Client: The target is a response regulator from a Nitrospirota bacterium: MVDSKKILIADDSEFVHHICKARLARCKDYVFLSARNGHEAYEILSKEDKIALIILDLNMPLMNGVEFLKKMGKNPSYKEIPVIVLSTDENEEMTKILHYLGAWGFVKKSRTDGFVSIIEDALANKPSPLKFYNSSGH

The starting minibinder is: MTEEEYKELFEMWKKSREELREKLKTFSLDELEEIMDYFASQIGKKYTAQEAINFMAFVYDEAEAQR

Consultant: All structures and binding outcomes here are computed, and none has been checked by experiment.

Client: With the starting binder as the template, what happens on swapping its methionine 36 to histidine and isoleucine 53 to alanine?

Consultant: A large predicted loss. Met36 lies against target Tyr100, and Ile53 against target Glu93, Met94 and Ile97. With both changed, the model cannot place the binder reliably. Losing nonpolar surface at two sites is a plausible cause, though their shares cannot be separated.

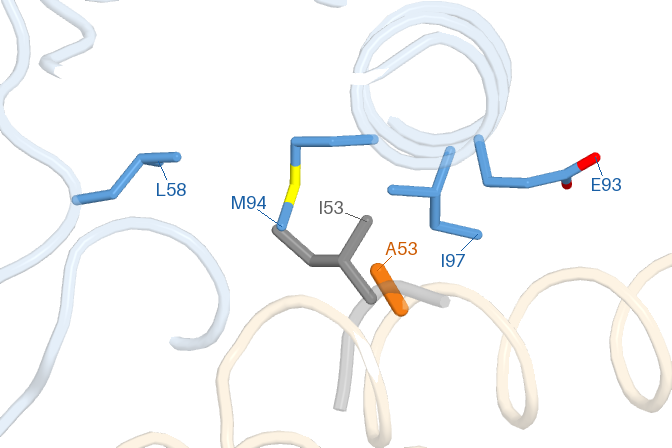
Isoleucine 53 to alanine near target Glu93, Met94 and Ile97, with the old side chain gray, the new one orange and target residues blue. These views use one predicted model apiece and draw its polar contacts as dashes; the text follows the consensus of the predictions, so the two can differ.

Client: What about serine 41 to aspartate with tyrosine 60 to valine?

Consultant: Predicted affinity falls. In the template, Ser41 meets target Glu67, while Tyr60 rests on target Lys96 and Tyr100. The new arrangement is uncertain. Aspartate might repel Glu67, or valine might be too short to reach its partners.

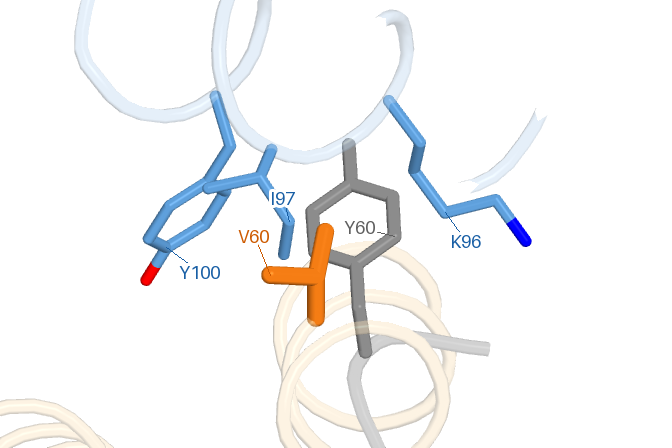
Tyrosine 60 to valine near target Lys96, Ile97 and Tyr100.

Client: Suppose tyrosine 60 to valine comes with methionine 36 to alanine instead?

Consultant: The calculation strongly disfavors that design and finds no dependable complex. Both original side chains touch target Tyr100, so shortening them together probably leaves its ring poorly covered.

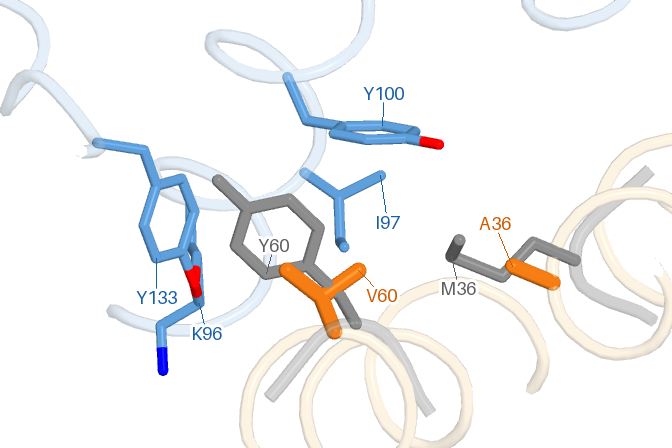
Tyrosine 60 to valine and methionine 36 to alanine, with target Lys96, Ile97, Tyr100 and Tyr133.

Client: And aspartate 37 to asparagine alone?

Consultant: It is less likely to bind, by the model. Asp37, on the binder's third helix, forms a salt bridge with target Lys70, and the variant has no clear docking position. Asparagine keeps roughly the same shape but is neutral, which suggests that the negative charge matters.

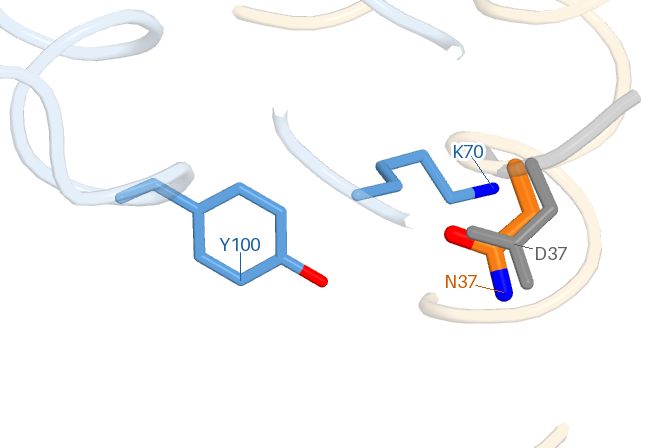
Aspartate 37 to asparagine near target Lys70 and Tyr100.

Client: How does isoleucine 53 to leucine fare?

Consultant: Predicted affinity is about level, so the template stays. From the fourth helix, Leu53 keeps target Met94 and Ile97, leaves Glu93, and reaches Val66 and Leu98. Elsewhere, binder Asn54 gains a hydrogen bond to target Asn91 and binder Tyr60 meets target Ile97, but binder Met36 and Asp37 lose their packing against target Tyr100 and Lys70. The changes may simply cancel.

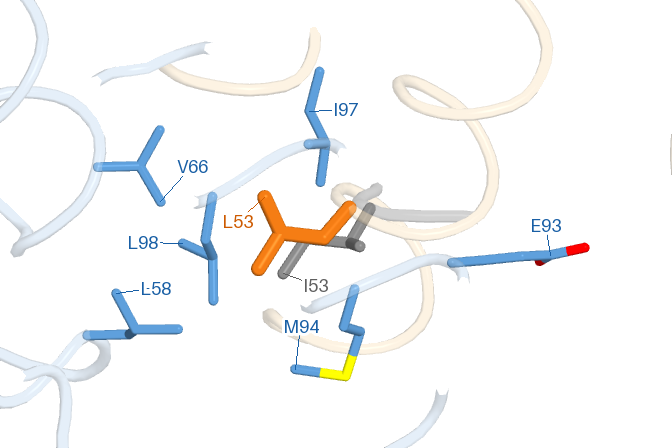
Isoleucine 53 to leucine among target Val66, Glu93, Met94, Ile97 and Leu98.

Client: What of isoleucine 43 to glutamine plus methionine 56 to aspartate?

Consultant: That brings a large predicted loss. Ile43, in a binder loop, sits against target Asn64 and Val66, and Met56 against target Ile97. No trustworthy placement emerges for the variant. Both swaps put polar groups next to hydrophobic surface, where shedding water is costly, so either could be responsible.

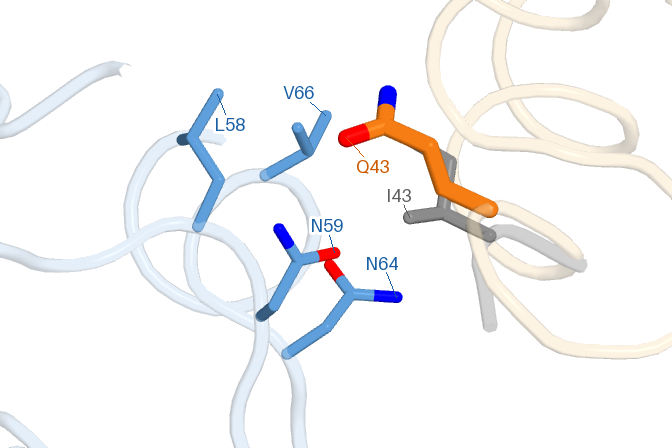
Isoleucine 43 to glutamine, laid onto the template's pose, near target Asn64 and Val66.

Client: Alanine 40 to proline?

Consultant: The calculation disfavors it. Ala40 nestles against target Val66, and its backbone makes a hydrogen bond to target Asn64. With proline, the model is unsure where the binder sits. Proline lacks a backbone amide hydrogen and tends to distort helices, so it may upset this close approach by the third helix.

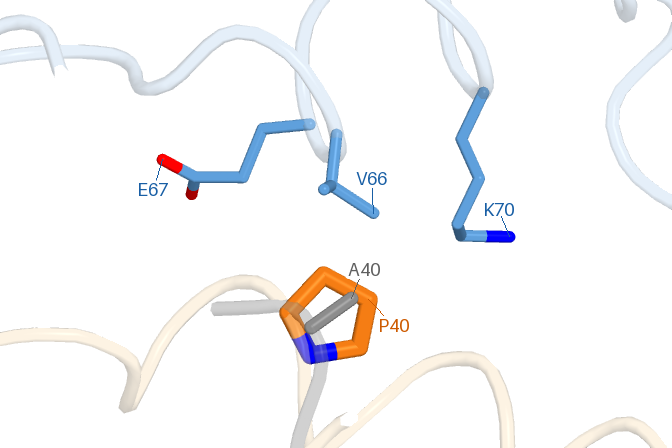
Alanine 40 to proline near target Val66, Glu67 and Lys70.

Client: What does tyrosine 60 to leucine do?

Consultant: It gives a predicted gain and becomes the template. Leu60 touches target Lys96 and Tyr100 just as tyrosine does, so the contacts don't explain the difference. Leucine may fit the space more comfortably while reaching farther than valine. An aromatic ring appears unnecessary here.

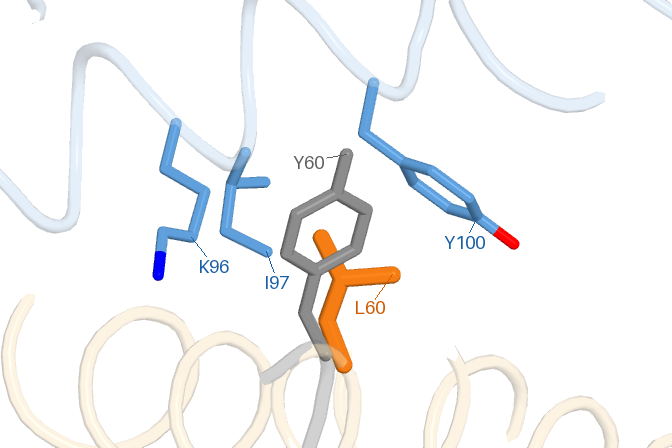
Tyrosine 60 to leucine near target Lys96, Ile97 and Tyr100.

Client: On that template, how about alanine 49 to arginine with methionine 56 to tyrosine?

Consultant: Predicted affinity falls sharply. Ala49 only grazes target Asn59, Met56 lies on target Ile97, and the variant yields no convincing complex. Both replacements are bulkier, so crowding at either site is possible.

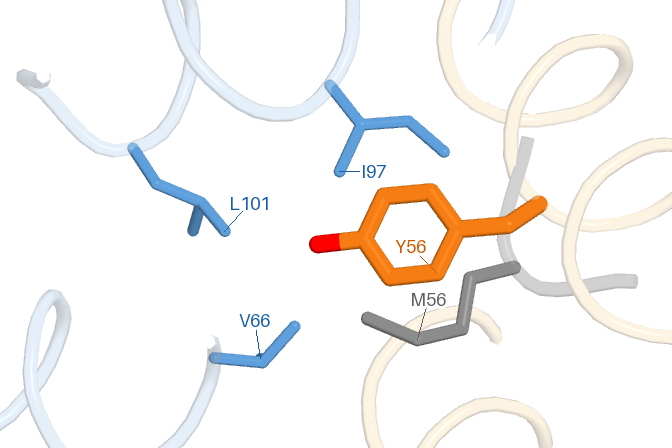
Methionine 56 to tyrosine near target Val66, Ile97 and Leu101.

Client: And methionine 56 to histidine by itself?

Consultant: By the model, it is much less likely to bind. His56 keeps target Ile97 and adds packing and a hydrogen bond with target Lys70. Binder Glu33 also gains a hydrogen bond to target Tyr100, while binder Ile43 loses target Asn64. Those contacts alone don't account for the drop. This spot may need a flexible, nonpolar chain, which would also fit the designs with aspartate and tyrosine there.

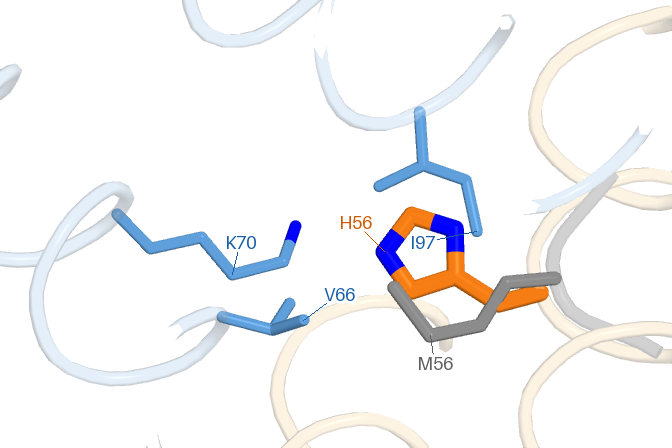
Methionine 56 to histidine near target Val66, Lys70 and Ile97.

Client: What about leucine 60 to isoleucine?

Consultant: The prediction hardly moves, and leucine stays. Ile60 keeps target Lys96 and Tyr100 and adds Ile97. Binder Glu33 forms a salt bridge with target Lys70, and both touches and hydrogen-bonds to target Tyr100. In exchange, binder Ile43 loses target Asn64 and binder Ala57 loses target Ile97. Either isomer seems to supply enough nonpolar bulk.

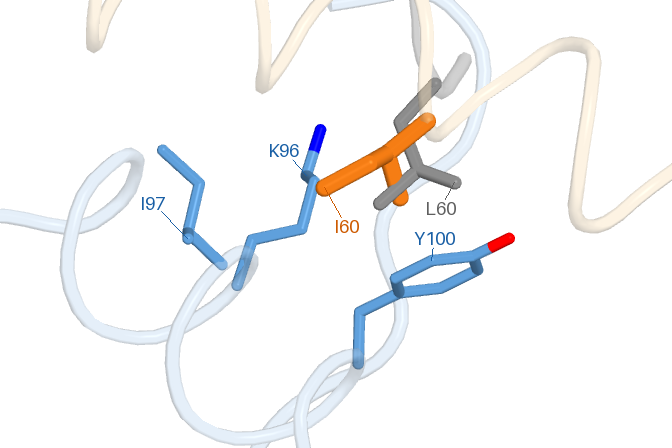
Leucine 60 to isoleucine near target Lys96, Ile97 and Tyr100.

Client: Isoleucine 53 to tyrosine?

Consultant: The calculation has no real preference, so isoleucine stays. Tyr53 holds target Met94 and Ile97 and trades Glu93 for Val66. Binder Glu33 and Leu60 pick up target Tyr100 and Ile97 respectively, while binder Ile43 and Ala57 let go of target Asn64 and Ile97. As with leucine, the site seems to accept a large, mostly nonpolar side chain without demanding one shape.

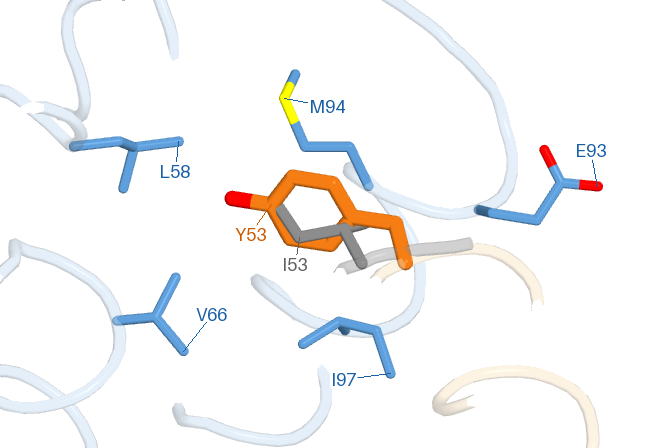
Isoleucine 53 to tyrosine among target Val66, Glu93, Met94 and Ile97.

Client: How does alanine 49 to histidine come out?

Consultant: As a large predicted loss. Alanine, on the fourth helix, just brushes target Asn59, and with histidine the binder cannot be positioned with confidence. The space beside that target loop may be unsuited to a bulky polar group, consistent with the design carrying arginine there.

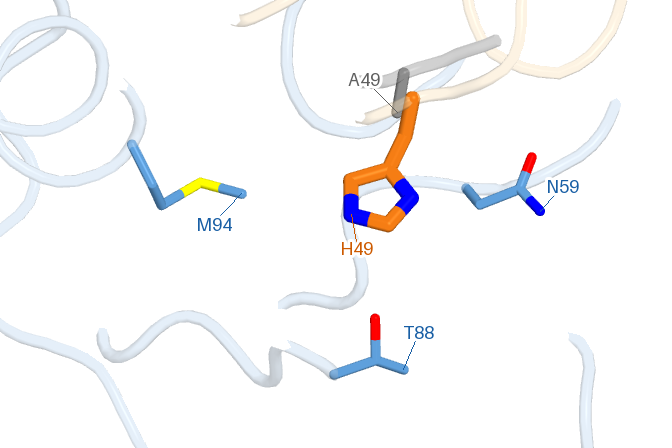
Alanine 49 to histidine near target Asn59, Thr88 and Met94.

Client: What about glutamate 33 to isoleucine together with serine 41 to aspartate?

Consultant: The pair is heavily disfavored by the calculation. Position 33 only skims target Tyr100 before and after, while position 41 goes from faint contact with target Asn64 and Glu67 to faint contact with Lys70. The binder shifts: its Asp37 hydrogen-bonds to target Tyr100 and its Leu60 meets target Tyr133, but its Ala40 loses the backbone bond to target Asn64. Repulsion from target Glu67 would fit both designs containing Asp41, though neither isolates that swap.

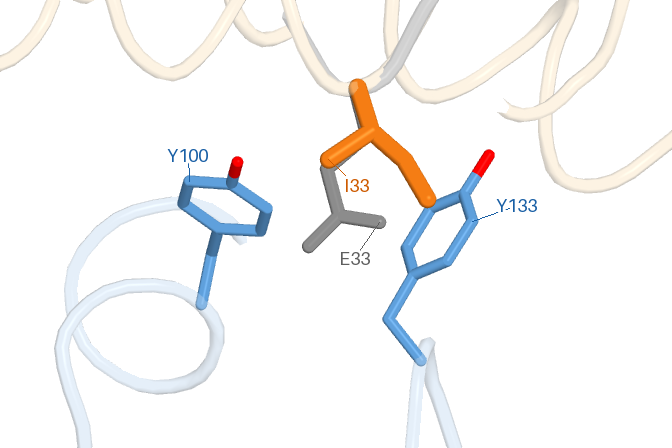
Glutamate 33 to isoleucine near target Tyr100 and Tyr133, with the old binder laid onto the new pose.

Client: And serine 16 to aspartate with alanine 49 to valine?

Consultant: Predicted affinity rises greatly, making this the template. Position 16, in a binder loop, has no lasting contact with the target either way. Val49 settles against target Leu58 and Asn59, where alanine hardly reaches, and binder Leu60 adds target Ile97. A compact nonpolar group plausibly fills a gap that histidine and arginine suit poorly, but Asp16 could also contribute indirectly.

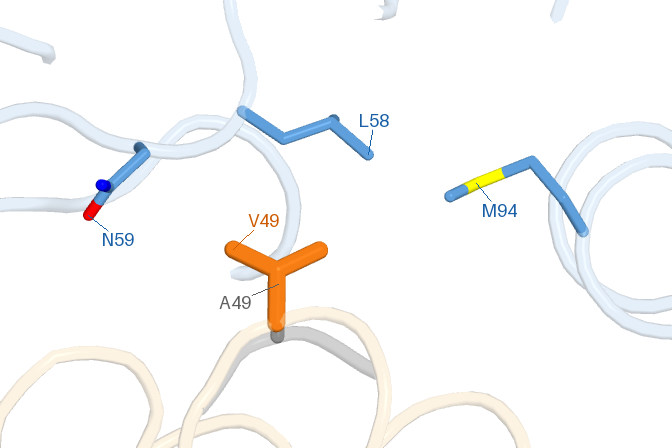
Alanine 49 to valine near target Leu58, Asn59 and Met94.

Client: From there, methionine 36 to serine?

Consultant: That design is far less likely to bind, by the model. Met36 covers target Tyr100 from the third helix, and with serine no reliable complex appears. A long nonpolar chain against that ring seems important, in keeping with the earlier pairs that put histidine or alanine here.

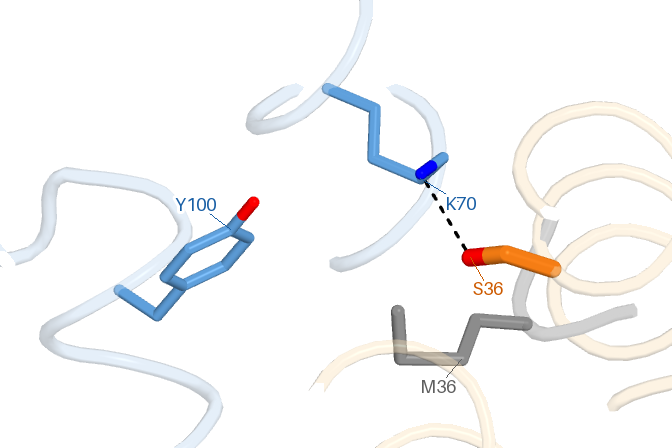
Methionine 36 to serine near target Lys70 and Tyr100.

Client: What happens with arginine 17 to lysine and glutamine 50 to arginine?

Consultant: The calculation favors the pair, and both are carried forward. Neither residue at position 17, on the second helix, keeps any steady hold on the target. Gln50 hydrogen-bonds to target Asn91, whereas Arg50 forms a salt bridge with target Asp89. That charge pairing is the likelier explanation, although the two swaps are not tested apart.

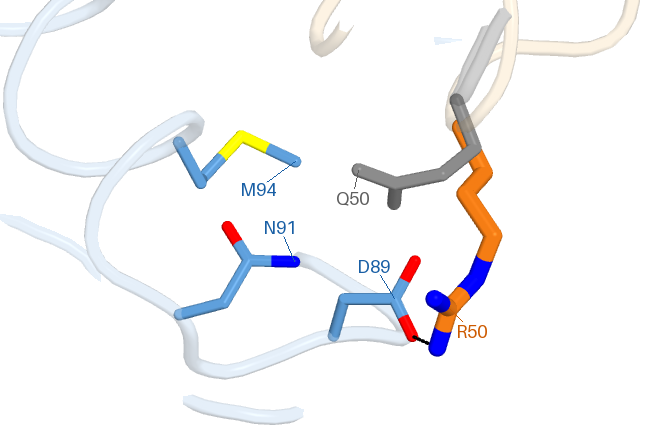
Glutamine 50 to arginine near target Asp89, Asn91 and Met94.

Client: Which design is best overall?

Consultant: That last one, with a confidently modelled interface and a large predicted gain over the start. It carries the binder's new Asp16, Lys17, Val49, Arg50 and Leu60.

Its sequence is: MTEEEYKELFEMWKKDKEELREKLKTFSLDELEEIMDYFASQIGKKYTVREAINFMAFVLDEAEAQR

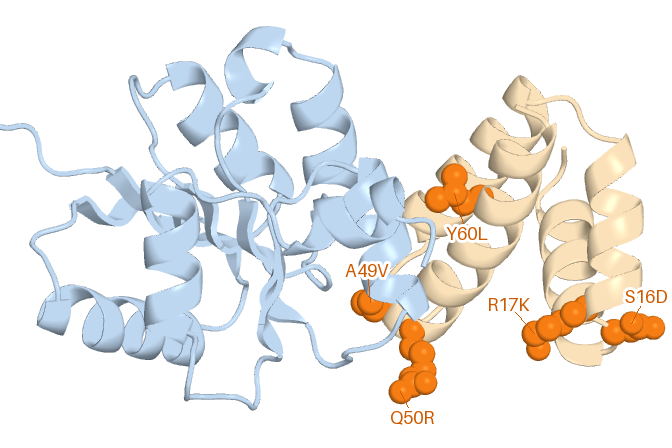
The final complex, with the target pale blue, the binder pale orange and the side chains that differ from the start as orange spheres.

Client: So what does this target want from a binder?

Consultant: The predictions favor nonpolar cover for the target's helical surface around Met94, Ile97 and Tyr100. On the binder, that means methionine at 36 and 56, leucine or isoleucine at 60, and a large side chain at 53, where isoleucine, leucine and tyrosine do about equally well. Binder Ala40 and Ile43 hold the patch at target Asn64 and Val66, and a compact Val49 fits beside target Leu58 and Asn59.

Around this core, the favored design pairs opposite charges: binder Asp37 with target Lys70, binder Arg50 with target Asp89, and binder Asp61 with target Lys96. The support for Val49 and Arg50 comes from paired swaps, and Asp61 is never varied.

The calculation argues against serine at binder position 36, a neutral amide at 37, proline at 40, and histidine at 49 or 56. Aspartate at 41, glutamine at 43 and valine at 60 are also suspect, though each appears only alongside another swap. An extra hydrogen bond or contact does not by itself raise predicted affinity; the side chain has to suit the space and polarity of its site.